Side-chain replacements in a minibinder against protein yellow

The target was protein yellow from Obtectomera, possibly a single domain of it.

Target sequence: MGSNGIVVYSLADDDAWRVENHYFHFDPHAGVYKVGGIDFYWSDGVSSGTLSQPKKDGYCDLYLHPTSSTKQFKMSTKLLRNKNAPKEDIFNGVEIVGDRGPKSQATACDIDPATNTLFYTQVCKNGLGCWNLDKPFNKENTPLILSDCNLMEFPNDVKADRDGNLWILSDRQSRFLYEAMDFDQVNFRVLTAPTNTLIQGTPCDKKGFFSRLSDSMVKVR

Starting binder sequence: MRRKRLRRKRKQFILDANGPDDVFLIIAYSDSEVEAINPGILSIFLSLVDGGNRRLSITIDFFFEED

Predicted structure:
């Protein structure tokens, strides 16, 4: 009975509509998880999304993915914000950005505007991945930049703030759901670090050859 | 302890304030069946970004027993 997908609400019009696409459903091949030594099967559809910076036409891309998926998708907000968008445009409007590989389910993602980097949780890997939107989406450019089986057991959410910091909630959710949780341990952690620090030395760093030359010229002053 | 059938509901609320006059709320949601031991509301996580056409998002996880 449940509803999976996207609902858009216009504040000005006090009106809401559903946007449906087959890419919003879970991938049966990505329903298997092992986290904190606990095996489980989840069939979660789209429940994670974040907005890019506005494009030249003034609209954003909504980057989104099902939890039970290894793929990253995007869709223009121009389509999402149009209640009367033709069904064919909605059907064709979700792009596959790429595939993160096996065991790459992400519970959440967020874009840091300062670095133009998508950060996404890697729940099966006790960690955090990243991708710089200015680079091709491929294995080289989607590294796992953090992994810690104690501090990041079940990273369940990630958010970038306006001050250039990334915030990660790890909540040992599989222990909560599948065991008797021991409340004498630290089970919930909010972790934070500057986004620039997190991507330094990784393919997610937007500072390339030309960018580094520019930085050197600035420092001369 | 024996696993039960629960409904896993996850919602993310995203404000799209990009545009001259309109603010839109984009709600991504998933509703699925899981087998688990414990129901509950597990997490609320909030990100605020600076004004105007910046985004705000709130994520909530719910796990409910349906019998």
């Amino acid at each position: 009975m449940g509803s999976n997908g996207i609902v858009v609400y216009s504040l000005a019009d006090d009106d809401a509509w559903r946007v449906e696409n087959h890419y919003f459903h879970f991938d049966p091949h990505a329903g298997v998880y092992k986290v904190g030594g606990i095996d489980f099967y989840w069939s979660d559809g789209v429940s994670s999304g974040t907005l890019s910076q506005p494009k030249k036409d003034g609209y954003c891309d909504l980057y989104l993915h099902p939890t039970s998926s290894t793929k990253q998708f995007k869709m223009s907000t121009k389509l999402l914000r149009n209640k009367n968008a033709p069904k064919e445009d909605i059907f064709n409007g979700v792009e596959i950005v790429g595939d993160r590989g096996p065991k790459s389910q992400a519970t959440a993602c967020d874009i840091d505007p300062a670095t133009n980097t998508l950060f996404y949780t890697q729940v099966c890997k006790n960690g955090l991945g990243c991708w710089n939107l200015d680079k091709p989406f491929n294995k080289e450019n989607t590294p796992l930049i953090l992994s810690d089986c104690n501090l990041m057991e079940f990273p369940n959410d990630v958010k970038a703030d306006r001050d250039g910091n990334l915030w990660i909630l790890s909540d040992r959710q599989s222990r909560f759901l599948y065991e008797a949780m021991d409340f004498d341990q630290v089970n919930f952690r909010v972790l934070t670090a500057p986004t620039n620090t997190l991507i330094q030395g990784t393919p997610c760093d937007k500072k390339g050859f030309f960018s580094r030359l520019s930085d050197s010229m600035v420092k001369v002053r | 302890m024996r696993r039960k059938r629960l409904r896993r509901k996850r919602k993310q609320f995203i404000l799209d304030a990009n545009g001259p006059d309109d603010v839109f709320l984009i709600i991504a949601y998933s509703d699925s069946e899981v087998e688990a031991i414990n129901p509950g509301i597990l997490s609320i996580f909030l990100s605020l970004v600076d004004g105007g056409n910046r985004r705000l998002s709130i994520t909530i996880d719910f796990f409910f027993e349906e019998d």

All structures and effects on binding described here are computed predictions, presumably reasonable but never measured.

The first variant made the replacement V23I in the starting binder, which served as the initial reference. V23, in the binder's second strand, paired its backbone with target L11 and packed against it. Predicted binding was essentially unchanged. I23 kept both interactions, suggesting that the extra methyl group fitted but added little.

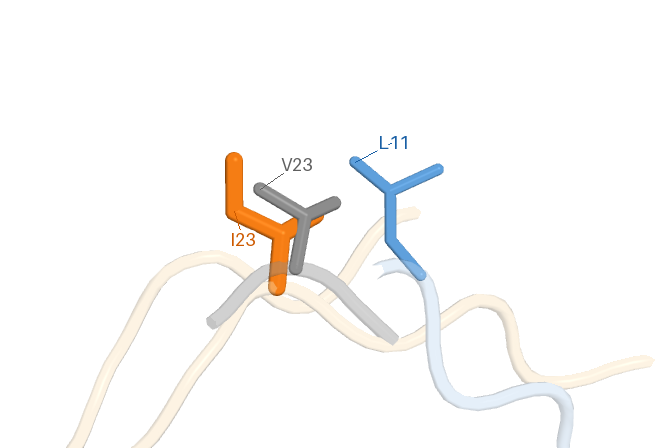
V23I beside target L11, with the old side chain in gray, the new one in orange and the target in blue. Each close-up shows one of several predicted models, with close polar atoms joined by dashes; the discussion ignores those that don't recur across predictions.

The next variant combined N18D and A28N. N18, in the first strand, touched target P54 and C60 and made a backbone hydrogen bond with R81; A28, in the second, rested on target S47. The pair was predicted to impair binding. D18 only grazed target P54 and R81, while N28 paired with the backbone of target G5. Either replacement could have been responsible.

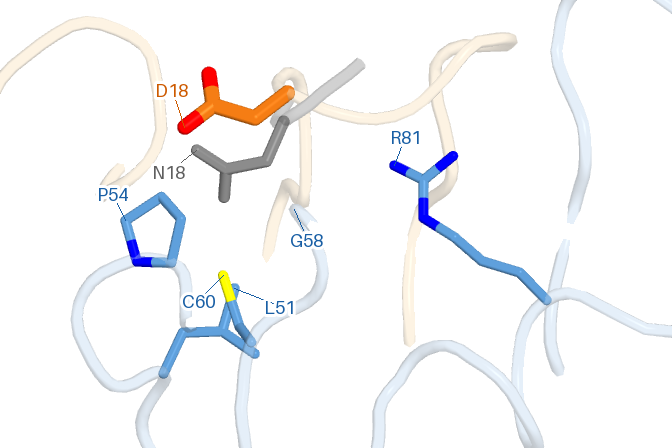
N18D with target L51, P54, C60 and R81.

Y29S replaced a second-strand tyrosine that lay along target S3 to V7, paired with the backbones of G5 and V46, and hydrogen-bonded to R18. There was reason to expect stronger binding, and this variant became the reference. The binder shifted, with S29 touching target D44 and S47 and making backbone bonds to N4, G45 and V46. The smaller residue may have let the strand settle against that target loop.

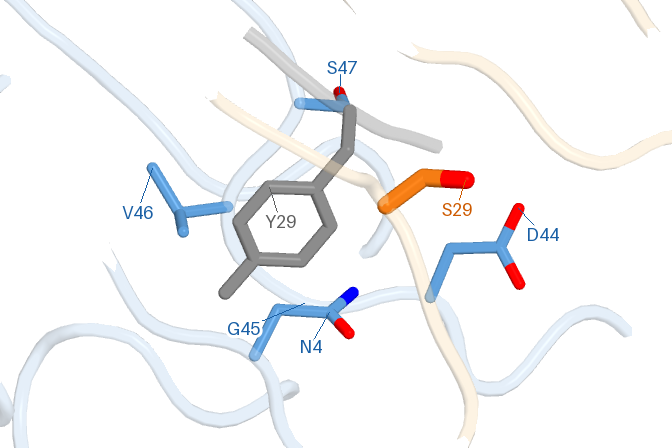
Y29S with target N4 and D44 to S47, the old binder superimposed on the new pose.

L42Y changed a leucine in the binder's helix that now packed against target Y9. With it, the binder was expected to bind far less tightly. The pose moved, Y42 found no stable partner, and binder F24 and I37 also lost target Y9. The larger, more polar ring probably disrupted a shared hydrophobic patch.

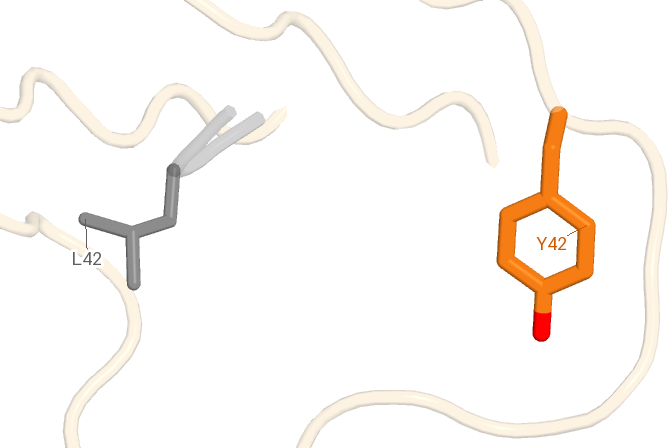
L42Y, with the old binder superimposed on the new pose and no target residue near enough to draw.

N18T was then paired with V23I. In the reference, N18 touched target P54 and C60, and V23 touched target V8 and R81. The computed effect on binding had no clear direction. Both new residues kept those partners, and I23 added target S10, consistent with conservative changes at tolerant sites.

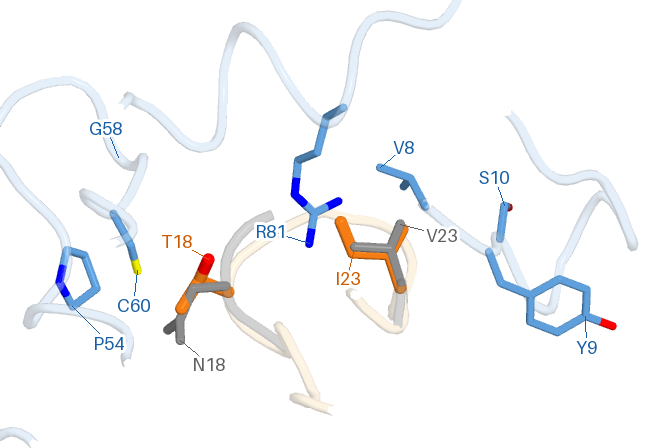
N18T and V23I with target V8, S10, P54, C60 and R81.

A28L enlarged an alanine whose contact in the reference was a backbone hydrogen bond with target N4. The replacement impaired modelled binding. L28 paired with target G5 instead, binder S29 lost its bond to target N4, and binder I37 and L42 left target Y9. Accommodating leucine may have cost packing elsewhere.

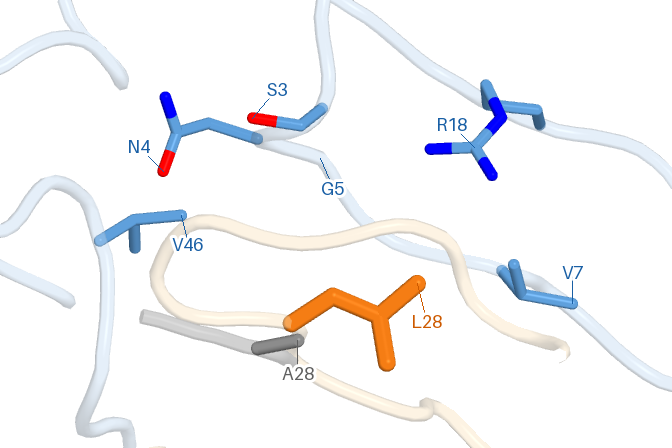
A28L with target N4, G5, V7, R18 and V46.

V23I was next tried alone on the Y29S reference, where the valine lay against target V8 and R81. Binding was expected to be neither stronger nor weaker. Isoleucine touched the same residues, again suggesting little to gain from the added carbon.

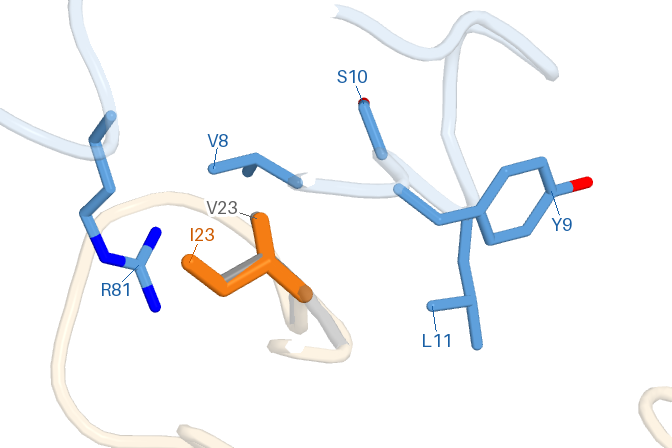
V23I with target V8 to L11 and R81.

R3Y replaced an arginine in the binder's N-terminal loop that touched target A180. With this replacement, the binder was predicted to bind more tightly, and the reference now carried Y29S and R3Y. Y3 had no lasting contact with the target, so the benefit was presumably indirect. In the shifted pose, binder D22 formed a salt bridge with target R81, binder V23 regained its backbone pairing with target L11, and binder N18 left target P54 and C60.

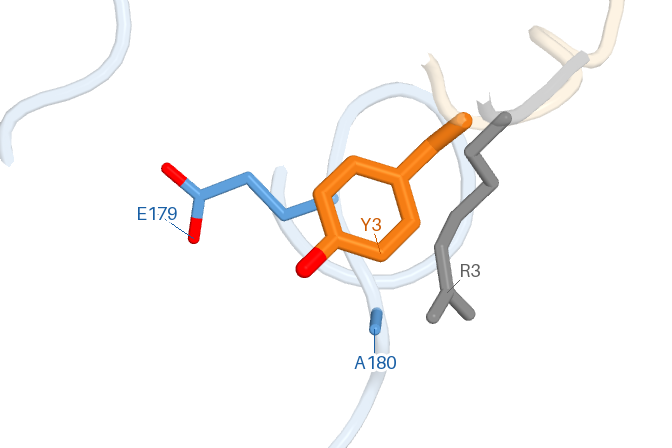
R3Y with target E179 and A180.

S32A and L46K came together. The loop residue S32 brushed target S3 and N4, while L46, in the helix, packed against target L11. Predicted binding stayed about level, and the reference was kept. A32 skimmed target V7 and R18, and K46 packed against and hydrogen-bonded to target Y9. These and other new contacts may have offset a shift that broke the binder's D22 salt bridge and V23 pairing.

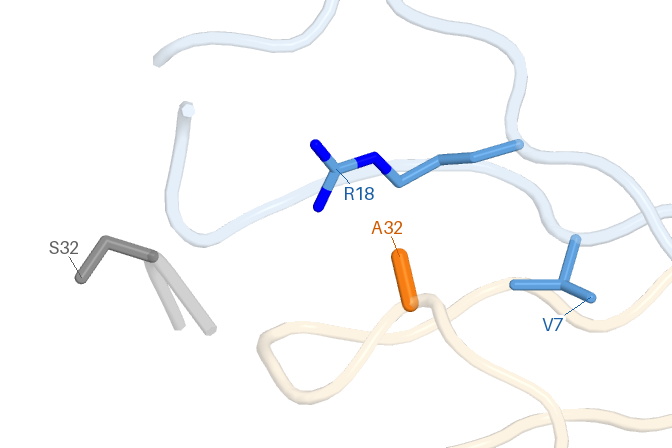
S32A with target V7 and R18, the old binder superimposed on the new pose.

L25I altered a second-strand leucine that met target Y9 through both packing and backbone pairing. The change was predicted to weaken binding. I25 lost both interactions and only brushed a largely hydrophobic group including target I6, L62 and L80; the binder's V23 pairing also disappeared. Branching nearer the backbone may have suited this site poorly, despite the identical size.

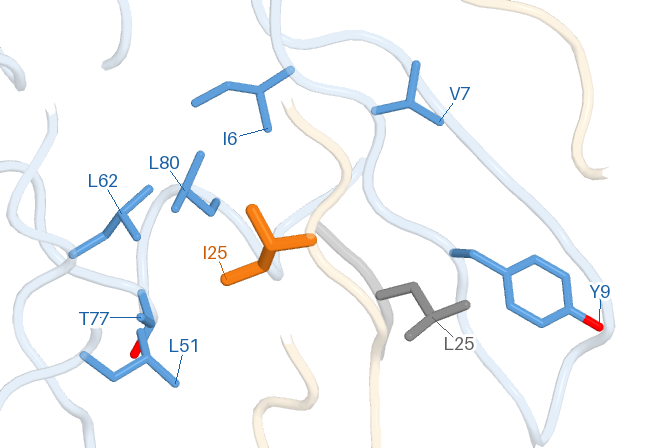
L25I with target I6, V7, Y9, L62 and L80.

A28M lengthened the second-strand alanine, which now rested on target V46 and S47. There was reason to expect much weaker binding. M28 reached target I6, S48 and G49, but the binder moved, its L6 leaving target F176 and L177 and its R8 leaving L177. The new packing apparently came at the expense of the first strand's hold on that target helix.

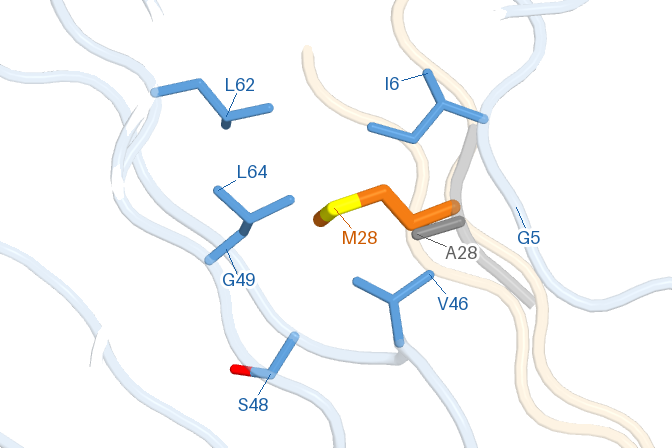
A28M with target I6, V46, S48, G49 and L64.

S32A alone removed the hydroxyl from the serine that lightly touched target S3 and N4. With it, the binder was expected to bind less tightly. A32 held no steady contact, and the binder shifted, again losing its D22 salt bridge and V23 pairing. The serine's slight contacts did not explain this, but the comparison suggested that L46K had earlier compensated for S32A.

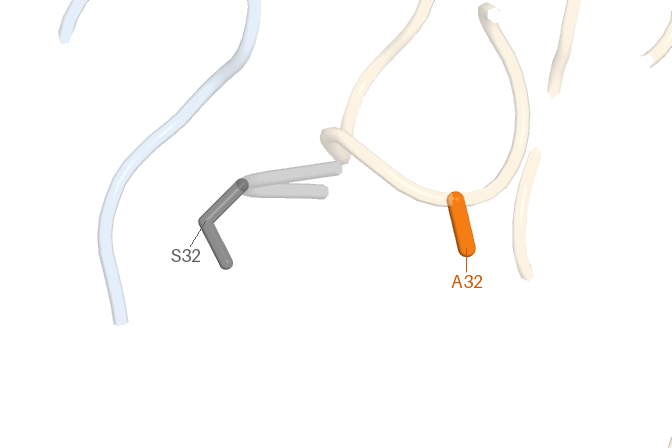
S32A, with the old binder superimposed on the new pose and no target residue near enough to draw.

I27L and S30R were made together. I27, in the second strand, packed against target V7 and paired with its backbone; S30, in the following loop, touched target D44 and paired with G45. Predicted binding fell sharply. The variant could not be placed reliably on the target, so its contacts could not be read. Arginine may have been too bulky for the loop, or leucine may have upset the strand pairing, but neither was tested alone.

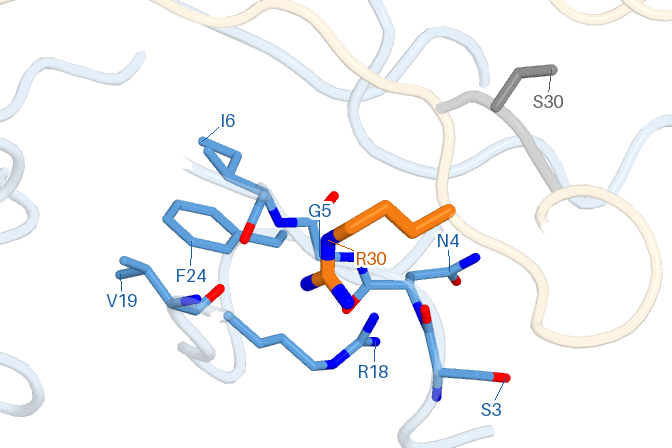
S30R with target S3 to I6 and R18, the variant superimposed on the reference pose.

L25I was then combined with A28M. In the reference, L25 paired with and packed against target Y9, and A28 lay on target V46 and S47. The combination impaired modelled binding. As when introduced alone, I25 lost target Y9 and made only glancing contacts, while M28 paired with target G5 and touched V7. The shifted binder also lost its D22 salt bridge and V23 pairing, suggesting that the strand had again slipped out of place.

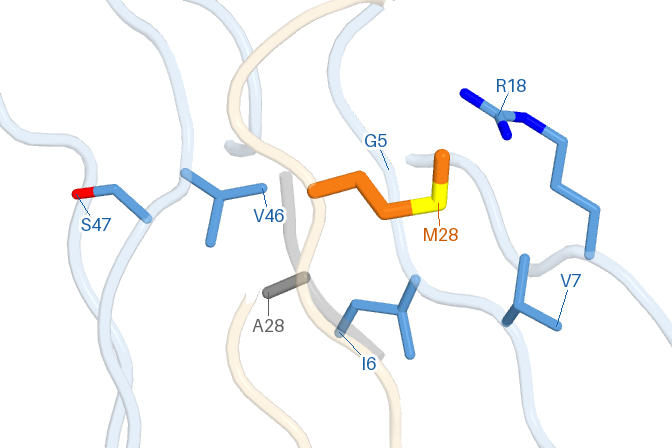
A28M with target G5, V7, V46 and S47.

N18D alone put a negative charge on a first-strand residue that by now only grazed target R81. There was reason to expect far weaker binding. D18 packed against target P54, while binder D22 lost its salt bridge to target R81 and binder V34 left target V7. Another carboxylate near binder D16, D21 and D22 may have unsettled an already acidic turn, which would fit the earlier tolerance of neutral threonine.

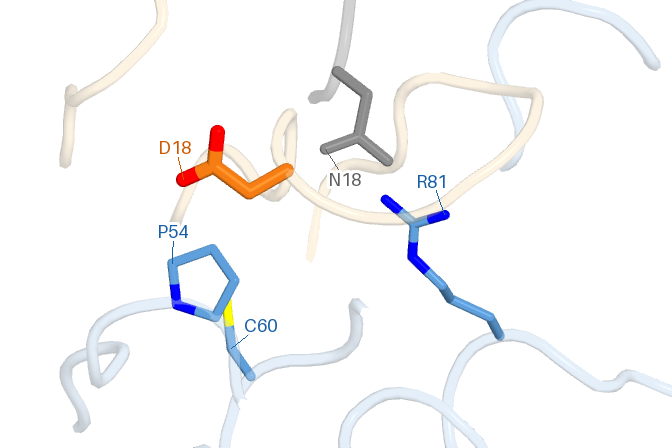
N18D with target P54, C60 and R81.

A28M was also paired with L46K, replacing the alanine that touched target V46 and S47 and the helix leucine that touched target L11. With both, the binder was expected to bind more tightly, and this variant became the reference. M28 kept the alanine's partners and added target I6, S48 and L64, K46 still lay against target L11, and binder I26 gained target L80. This time binder L6 and R8 stayed on target L177. Since A28M alone had been strongly unfavorable, lysine probably allowed the flexible methionine to fill its partly hydrophobic site without displacing the binder, although the contacts did not show how.

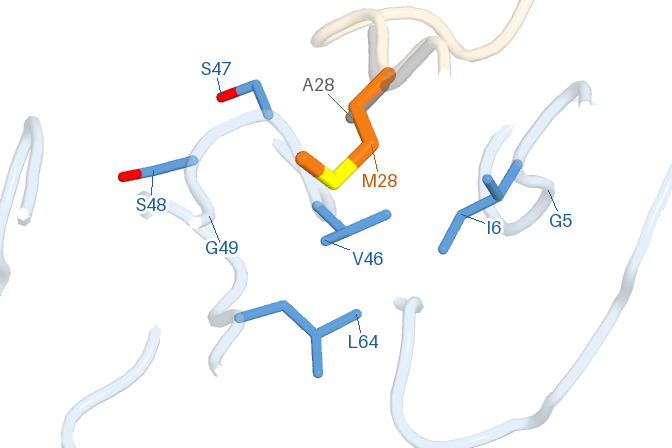
A28M with target I6, V46, S47, S48 and L64.

This variant, carrying R3Y, A28M, Y29S and L46K, was the best overall. It was predicted to bind far better than the starting binder, and its interface was modelled with confidence.

Final binder sequence: MRYKRLRRKRKQFILDANGPDDVFLIIMSSDSEVEAINPGILSIFKSLVDGGNRRLSITIDFFFEED

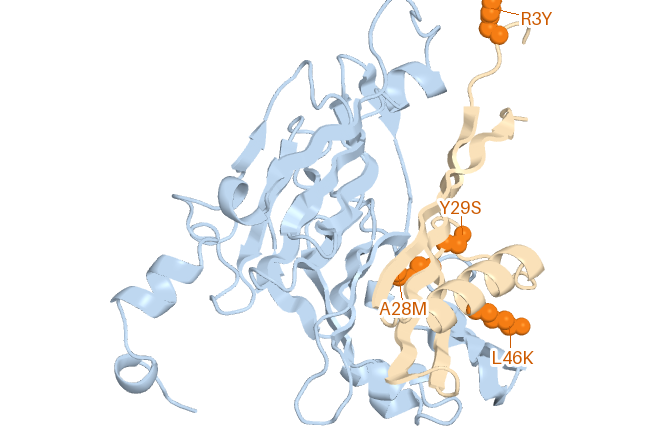
The final complex, with the target in pale blue, the binder in pale orange and the side chains that differ from the start as orange spheres.

The predictions favor a binder whose second strand pairs with target L11, Y9 and V7 through hydrophobic residues at positions 23, 25 and 27. Valine and isoleucine served equally at 23, whereas 25 preferred leucine. They also favor serine over tyrosine at 29, tyrosine over arginine at 3, and methionine at 28 when lysine accompanies it at 46. Around this strand, binder L42 packed against target Y9, binder L6 and F63 covered target F176 and L177, and salt bridges joined binder D16 and D22 to target R81 and binder R8 to target D44; of these positions, only 42 was varied.

The predictions argue against tyrosine at binder position 42, aspartate at 18 and isoleucine at 25, against combining I27L with S30R, and against either enlarging residue 28 or removing the hydroxyl at 32 without L46K.